Target, a UspA domain-containing protein from octopus: MAMTGEKRNVILAMDGSEHSNFALEFYKRNIYHPRDKVIAVHVPEYHKLQNSPSVITADADNLSEVFKEESGRIQKNVDTIKKRLDDAGLPDAEVKIIAGKPGEAIVHASQEEQAHLIVTGTRGLGTIRRTLVGSVSDYVLHHANVPVLICRHKSH

Starting minibinder: MKEKIPKVKFKSHAKEYGRENIIKAEPFDKKTRKELLKRFDKAYDKFEKENKKLEKKENPTKEEKERFAKAFIMLAIVESSIYEQADELRKQ

The predicted pose of the binder on its target:
């Protein structure tokens, strides 16, 4: 991979956390090639869904106050991801914010972009995972058709 | 070279990758699946309308940005809840 010198499509799974930032920095320092096409993928997590009735019973009035709070969180994460990409010297990277199921969205985005590599951190992905490889990274590992780089930070 | 800001695009996983096929893969009965598709389509149509308005505008107002954010978050909540509900059924 690194020896080809050819154009590569790279998916960076990013969630605004320090774990995903470590993965970005590791990729940029040790893996990156100037011809890489980098696509950062973020799948927002919504904490209210863990404690709320199903979407079948939800209506717009009950969700309006959740909107203001979650909108702020999403915008902050987007701003953080953009800033980190710019700071890492990747201002041309595309950022995709995808509503949906995180693991499937990441794998499917890699197929759509014909990715040669998926880069992710060990946690900060998914709703509940705080320990080893998160459920999202585990799904990506088992379903991706391309190399997956999972960057472990010792202070995880 | 010229300085760029990373371009941000907002998407729906189900819409991009065949919403009917993805939702049909979940363990719902036909009636529930039809209701979920209806709620998804309603949320997606509102999101797409607001997204297109912002794509045409150089300097959207704060209110226009907030309307878009509400539409995207509604879509994301609807879509995510579909998958979480399916996961709960699979545990049974």
């Amino acid at each position: 991979m690194a020896m080809t010198g050819e154009k590569r499509n790279v998916i960076l799974a990013m969630d605004g956390s320090e774990h995903s930032n470590f993965a970005l920095e590791f990729y940029k320092r040790n893996i990156y090639h100037p011809r890489d096409k980098v696509i950062a993928v973020h799948v927002p997590e919504y904490h209210k869904l863990q404690n709320s009735p199903s979407v079948i019973t939800a209506d717009a009035d009950n969700l309006s106050e959740v909107f203001k709070e979650e909108s702020g969180r999403i915008q902050k994460n987007v701003d953080t991801i953009k800033k980190r990409l710019d700071d890492a010297g990747l201002p041309d990277a595309e950022v995709k914010i995808i509503a949906g199921k995180p693991g499937e969205a990441i794998v499917h985005a890699s197929q759509e972009e014909q990715a040669h590599l998926i880069v992710t951190g060990t946690r900060g992905l998914g709703t509940i995972r705080r320990t080893l490889v998160g459920s999202v990274s585990d799904y990506v590992l088992h379903h991706a058709n391309v190399p997956v780089l999972i960057c472990r930070h010792k202070s995880h | 070279m010229k300085e760029k800001i990373p371009k941000v695009k907002f998407k729906s996983h189900a819409k991009e990758y065949g919403r009917e096929n993805i939702i049909k893969a979940e363990p719902f009965d036909k009636k529930t699946r039809k209701e979920l598709l209806k709620r998804f389509d309603k949320a997606y149509d509102k999101f797409e309308k607001e997204n297109k308005k912002l794509e045409k505008k150089e300097n959207p107002t704060k209110e226009e940005k907030e309307r878009f954010a509400k539409a995207f978050i509604m879509l994301a909540i609807v879509e995510s809840s579909i998958y979480e509900q399916a996961d709960e059924l699979r545990k049974q």

Every structure, and every verdict on whether a change helped binding, was computed rather than measured.

## Round 1

With Ile5 to Thr and Ala76 to Val, the binder was predicted to hold the target much more firmly, and this became the current lead. Binder position 76, in helix 3, traded target Tyr46 for Pro44 while keeping Ala99, and loop position 5 stayed peripheral. Valine may have filled its hydrophobic site better, though neither mutation was tested alone.

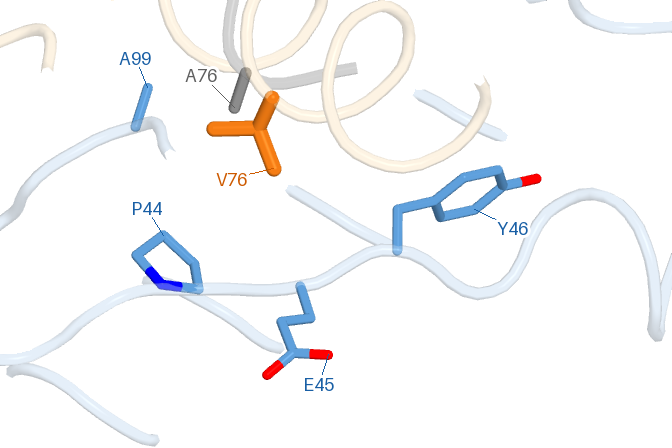
Ala76 to Val near target Pro44, Tyr46 and Ala99, with the old side chain gray, the new one orange and target residues blue. These views use one predicted model apiece and draw its polar contacts as dashes; some don't hold up in repeat predictions, and the text doesn't count them.

## Round 2

Together, Lys11 to Gln and Glu79 to Asp appeared binding-neutral in the model, so the lead stood. On the binder's strand, Gln11 replaced repulsion from target Lys96 with a hydrogen bond but gave up a salt bridge to Glu112, perhaps an even trade. Binder Asp79 hydrogen-bonded to the target's Gly100 backbone.

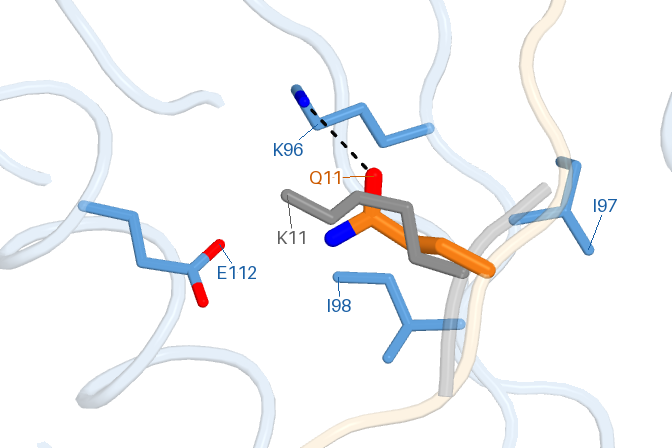
Lys11 to Gln near target Lys96, Ile98 and Glu112.

## Round 3

Under Lys4 to Phe, Val8 to Leu and Glu79 to Asp, predicted binding was severely impaired, and the set was dropped. Binder Phe4 lost target Pro91, and Leu8 only grazed the site that valine had filled among target Val78, Lys82, Val95 and Ile97. The pose shifted and binder Pro6 came loose. Asp79 had seemed harmless before, pointing to the other mutations.

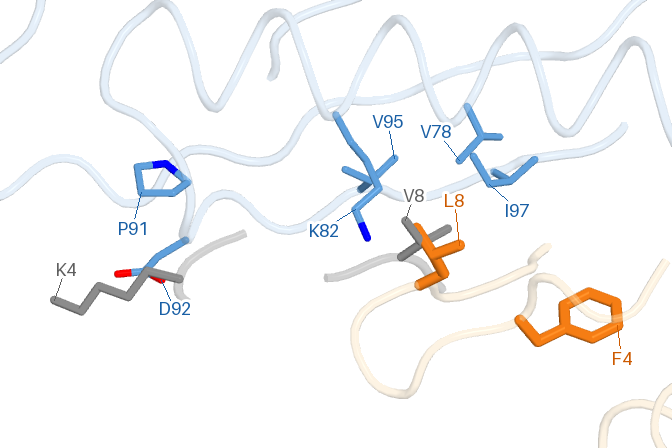
Val8 to Leu and Lys4 to Phe near target Val78, Lys82, Pro91 and Val95.

## Round 4

With Glu84 to Leu introduced, computed affinity held steady, and the lead was unchanged. Both side chains rested against target Leu49, so extra hydrophobicity at this helix 3 position apparently added little.

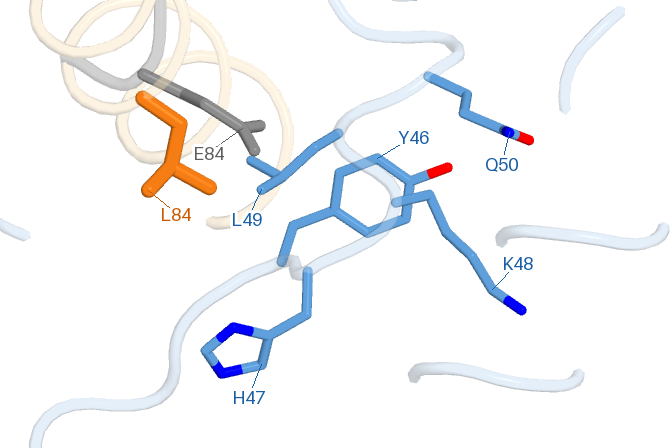
Glu84 to Leu beside target Leu49.

## Round 5

Following Lys11 to Glu, the binder was predicted to bind more strongly, and it became the current lead. Repulsion from target Lys96 turned into a salt bridge, while the backbone hydrogen bonds to Ile97 and Ala99 remained. Binder Glu11 now faced a like charge in target Glu112, suggesting that complementing Lys96 mattered more.

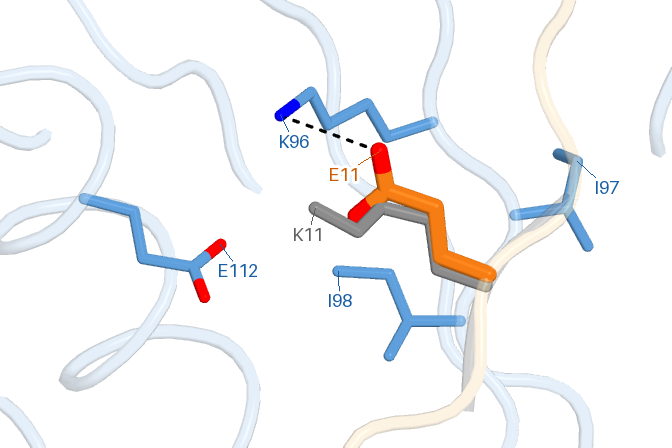
Lys11 to Glu near target Lys96 and Glu112.

## Round 6

Modelled binding strength for the Leu75 to Phe and Ser81 to Ile variant seemed far lower than for the current lead, which was retained. Binder Phe75 still met target Ala99, but Ile81 moved from Ile56 to Tyr46 and Val55. Binder Met74 and Ile77 lost target Phe67, so the added bulk may have unseated helix 3.

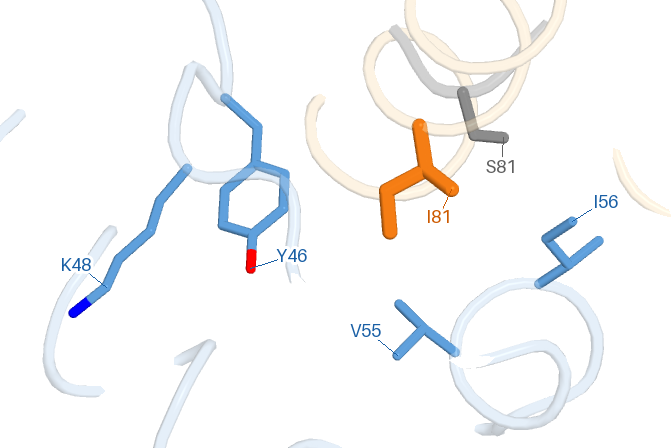
Ser81 to Ile near target Tyr46, Val55 and Ile56.

## Round 7

With Glu79 to Met and Ser81 to Ala, the binder was expected to hold the target less firmly, and both were discarded. Binder Met79 added target Ala99 to its Gly100 contact, and Ala81 kept Ile56. Elsewhere, binder His13 lost its backbone hydrogen bond to target Ala99, and binder Glu26 its salt bridge to Lys101, which may explain the decline.

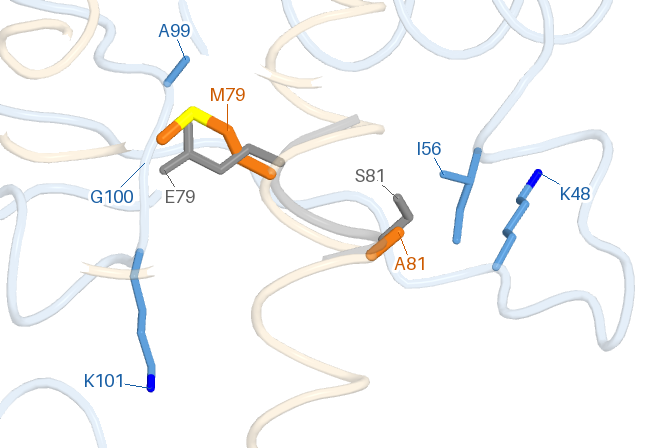
Glu79 to Met and Ser81 to Ala near target Ile56, Ala99 and Gly100.

## Round 8

Taken together, Ala14 to Pro, Ile73 to Leu and Ile77 to Met appeared to favor binding in the model, and all entered the lead. Binder Pro14 gained a loop contact with target His108, while Leu73 kept the same partners. The long, flexible Met77 reached beyond target Tyr46 and Phe67 to Val55, Val66 and Glu70. Broader packing plausibly helped, but the credit could not be divided.

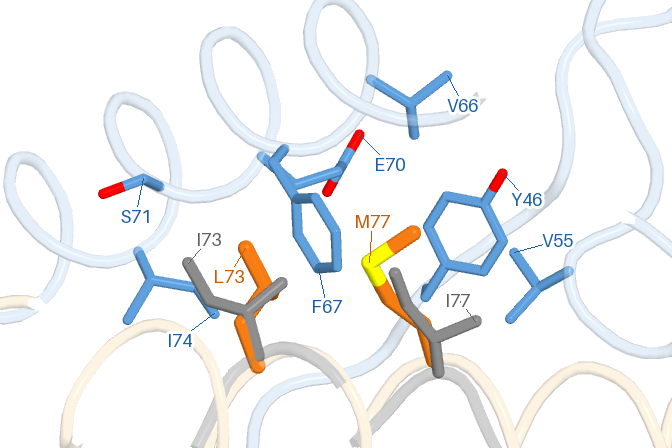
Ile77 to Met and Ile73 to Leu near target Tyr46, Val55, Val66 and Phe67.

## Round 9

Under Val76 to Gly and Ser80 to Gln, predicted binding was impaired, and the lead stayed. Binder Gln80 kept the hydrogen bond to the target's Tyr46 backbone and reached Glu45. Gly76 gave up the packing against target Pro44 and Ala99, the likelier cost, and glycine also tends to destabilize helices.

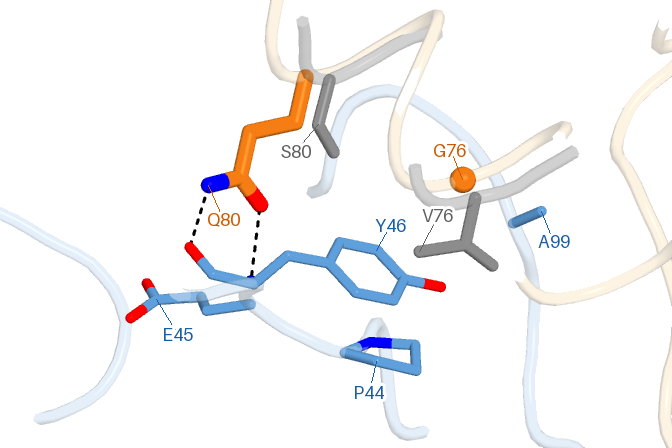
Ser80 to Gln and Val76 to Gly near target Pro44, Tyr46 and Ala99.

## Round 10

With Arg39 to Lys and Val76 to Gly introduced, computed affinity fell sharply, and neither was kept. From binder helix 2, arginine had hydrogen-bonded to the backbone of target Val55 and Ile56, whereas lysine merely leaned on Ile56. That loss probably compounded the missing side chain at binder position 76.

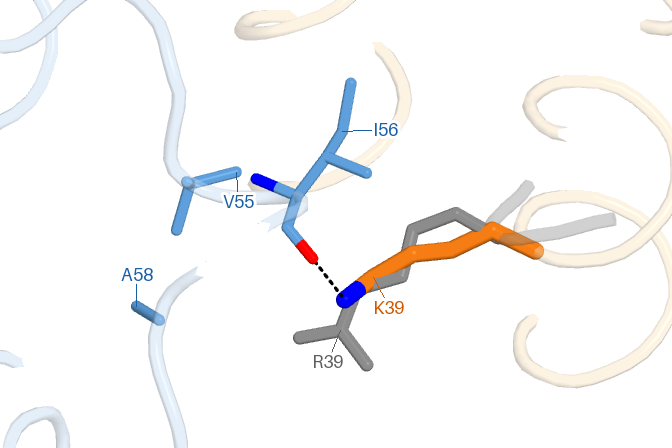
Arg39 to Lys near target Val55 and Ile56.

## Round 11

Following Lys7 to Asn and Val8 to Trp, the binder was predicted to bind more weakly, so the lead remained. Binder Asn7 hydrogen-bonded to the backbone of target Pro91 and Ala93, but Trp8 lost Val78, and binder Pro6 left target Leu85 and Pro91. As with leucine, a larger residue at position 8 seemed to dislodge the preceding loop.

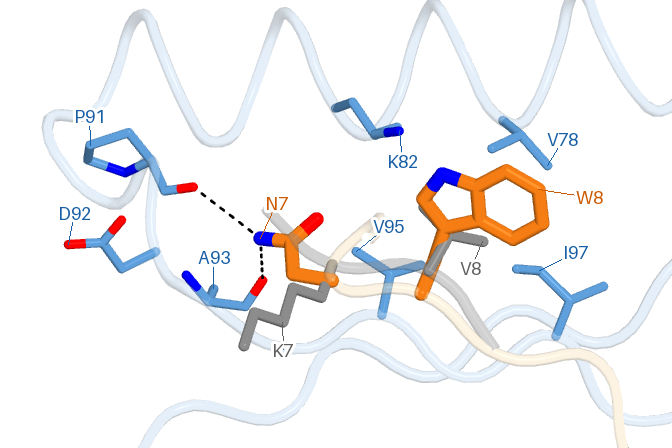
Val8 to Trp and Lys7 to Asn near target Val78, Pro91 and Val95.

## Round 12

Modelled binding strength for the Asn21 to Ile and Arg39 to Lys variant seemed lower than the lead's, and it was set aside. In binder helix 1, Ile21 exchanged a hydrogen bond to target Glu104 for packing against Lys101 and Glu104. Binder Lys39 bonded to the target's Ile56 backbone but missed Val55, perhaps because lysine lacks arginine's spread of donors.

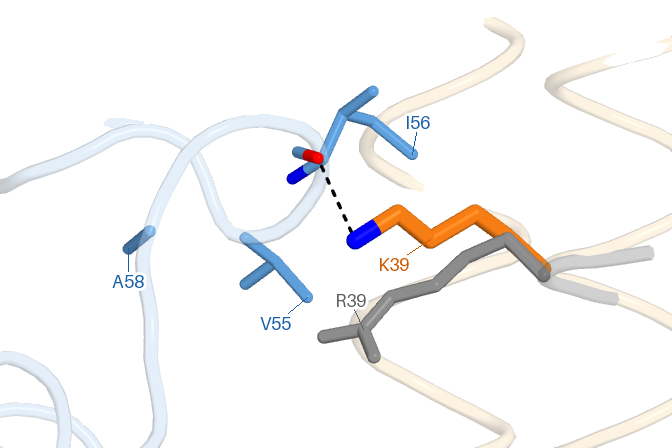
Arg39 to Lys beside target Val55 and Ile56.

## Round 13

With Lys9 to Tyr, Val78 to Leu and Ser80 to Gln, the binder was predicted to hold the target about as firmly, leaving the lead in place. Binder Tyr9 lay against target Glu94, Leu78 kept Val55, and Gln80 added hydrogen bonds to the Pro44 and Gly100 backbone. Losses at target Ala93 and Ile56 may have offset these gains.

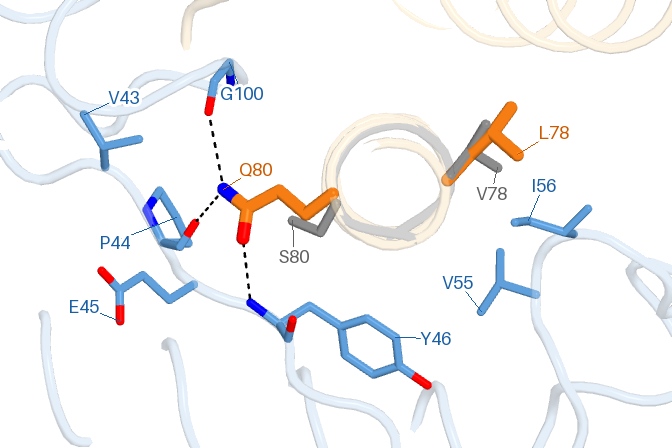
Ser80 to Gln and Val78 to Leu near target Pro44, Tyr46, Val55 and Gly100.

## Round 14

As a pair, Lys9 to Tyr and His13 to Leu appeared to favor binding in the model, giving a new lead. Binder Tyr9 again met target Glu94. Leu13 kept the backbone bond to target Ala99, left Lys101, and settled against Glu104, Ala105 and His108 on a target helix. Since Tyr9 had featured in a neutral round, leucine's fit was the likelier cause, though it was not isolated.

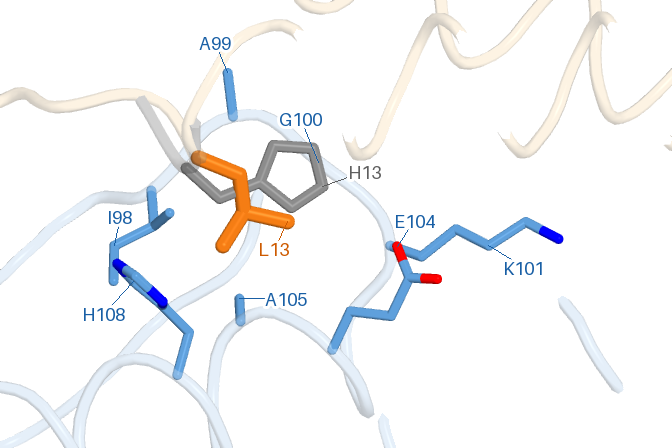
His13 to Leu near target Glu104, Ala105 and His108.

## Round 15

Under Leu13 to Lys and Arg39 to Phe, predicted binding was badly impaired, and the lead was kept. No reliable complex emerged, so contacts could not explain the result. Plausibly, binder Lys13 put a charge into a snug site, while Phe39 had no side-chain donor for the target backbone.

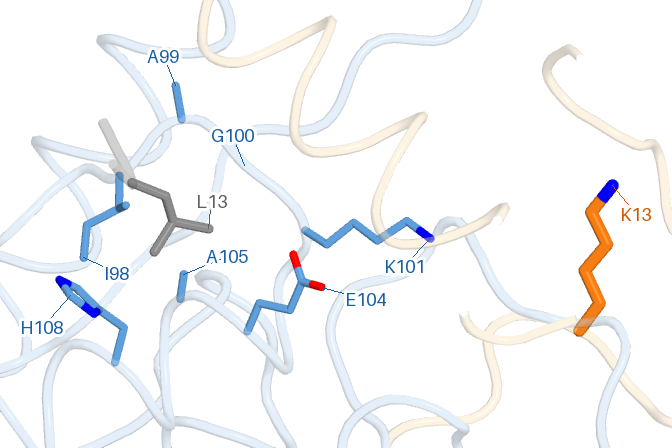
Leu13 to Lys, laid onto the earlier design's pose, near target Glu104, Ala105 and His108.

## Round 16

With Ala69 to Met introduced, computed affinity stayed level, and the mutation was not adopted. Neither side chain at this helix 3 position made lasting contact with the target.

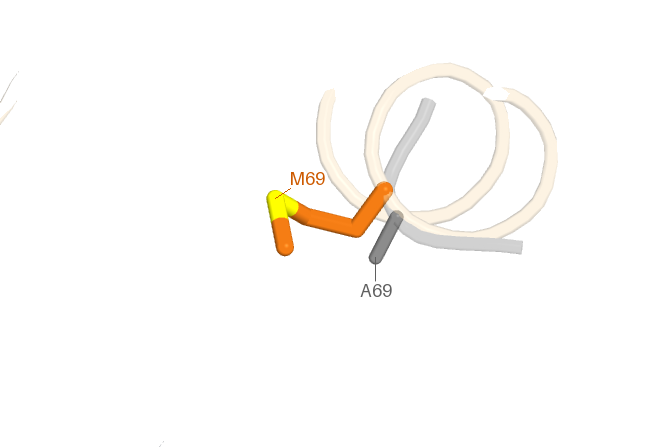
Ala69 to Met, with no target residue close enough to be drawn.

## Round 17

Following Arg39 to Pro and Met77 to Glu, the binder was predicted to bind far more weakly, and the lead stood. Binder Pro39, a likely helix breaker, lost its hold on target Val55 and Ile56. Binder Glu77 kept target Tyr46 and gained Leu49 but left Val55, Val66 and Phe67, a hydrophobic patch presumably unsuited to a carboxylate.

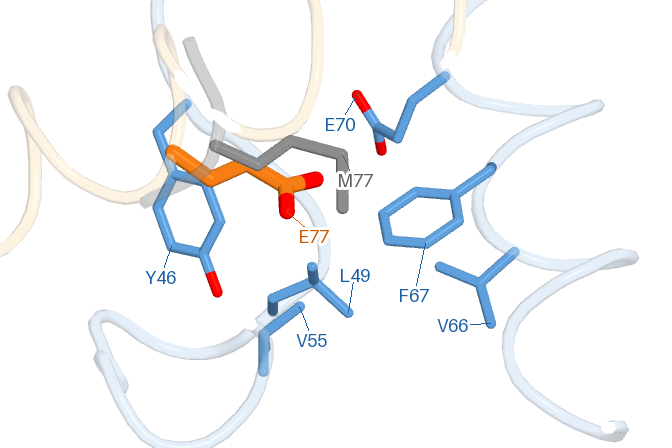
Met77 to Glu near target Tyr46, Leu49, Val55, Val66 and Phe67.

## What the predictions favor

The round 14 design was the best overall, predicted to bind far better than the start, with a confidently modelled interface.

Final minibinder: MKEKTPKVYFESLPKEYGRENIIKAEPFDKKTRKELLKRFDKAYDKFEKENKKLEKKENPTKEEKERFAKAFLMLVMVESSIYEQADELRKQ

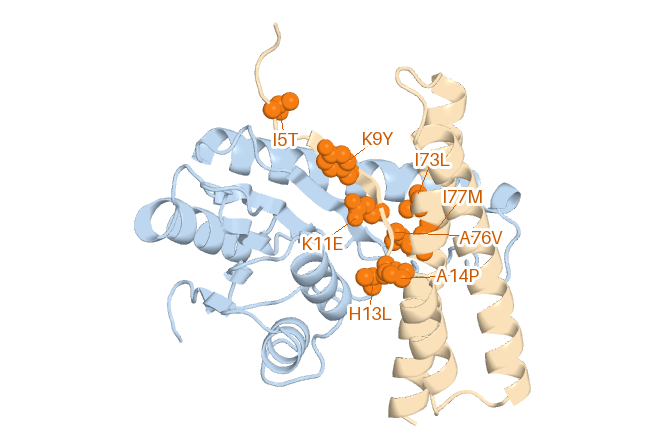
The final complex, with the target pale blue, the binder pale orange and side chains that differ from the start as orange spheres.

The predictions favored a binder strand pairing with the target backbone from Ala93 to Ala99, carrying a compact valine at position 8 and an acid at 11 opposite target Lys96. Just beyond it, binder Leu13 and Pro14 suited the target helix around His108.

On binder helix 3, they favored hydrophobic side chains: valine at 76 against target Pro44 and Ala99, and methionine at 77 among Tyr46, Val55, Val66 and Phe67. Binder position 39 did best as arginine, bonded to the target's Val55 and Ile56 backbone.

Changes to avoid, all inferred from combined mutations, were larger residues at binder position 8, glycine at 76, lysine at 13, glutamate at 77, added bulk at 75 and 81 together, and replacing Arg39.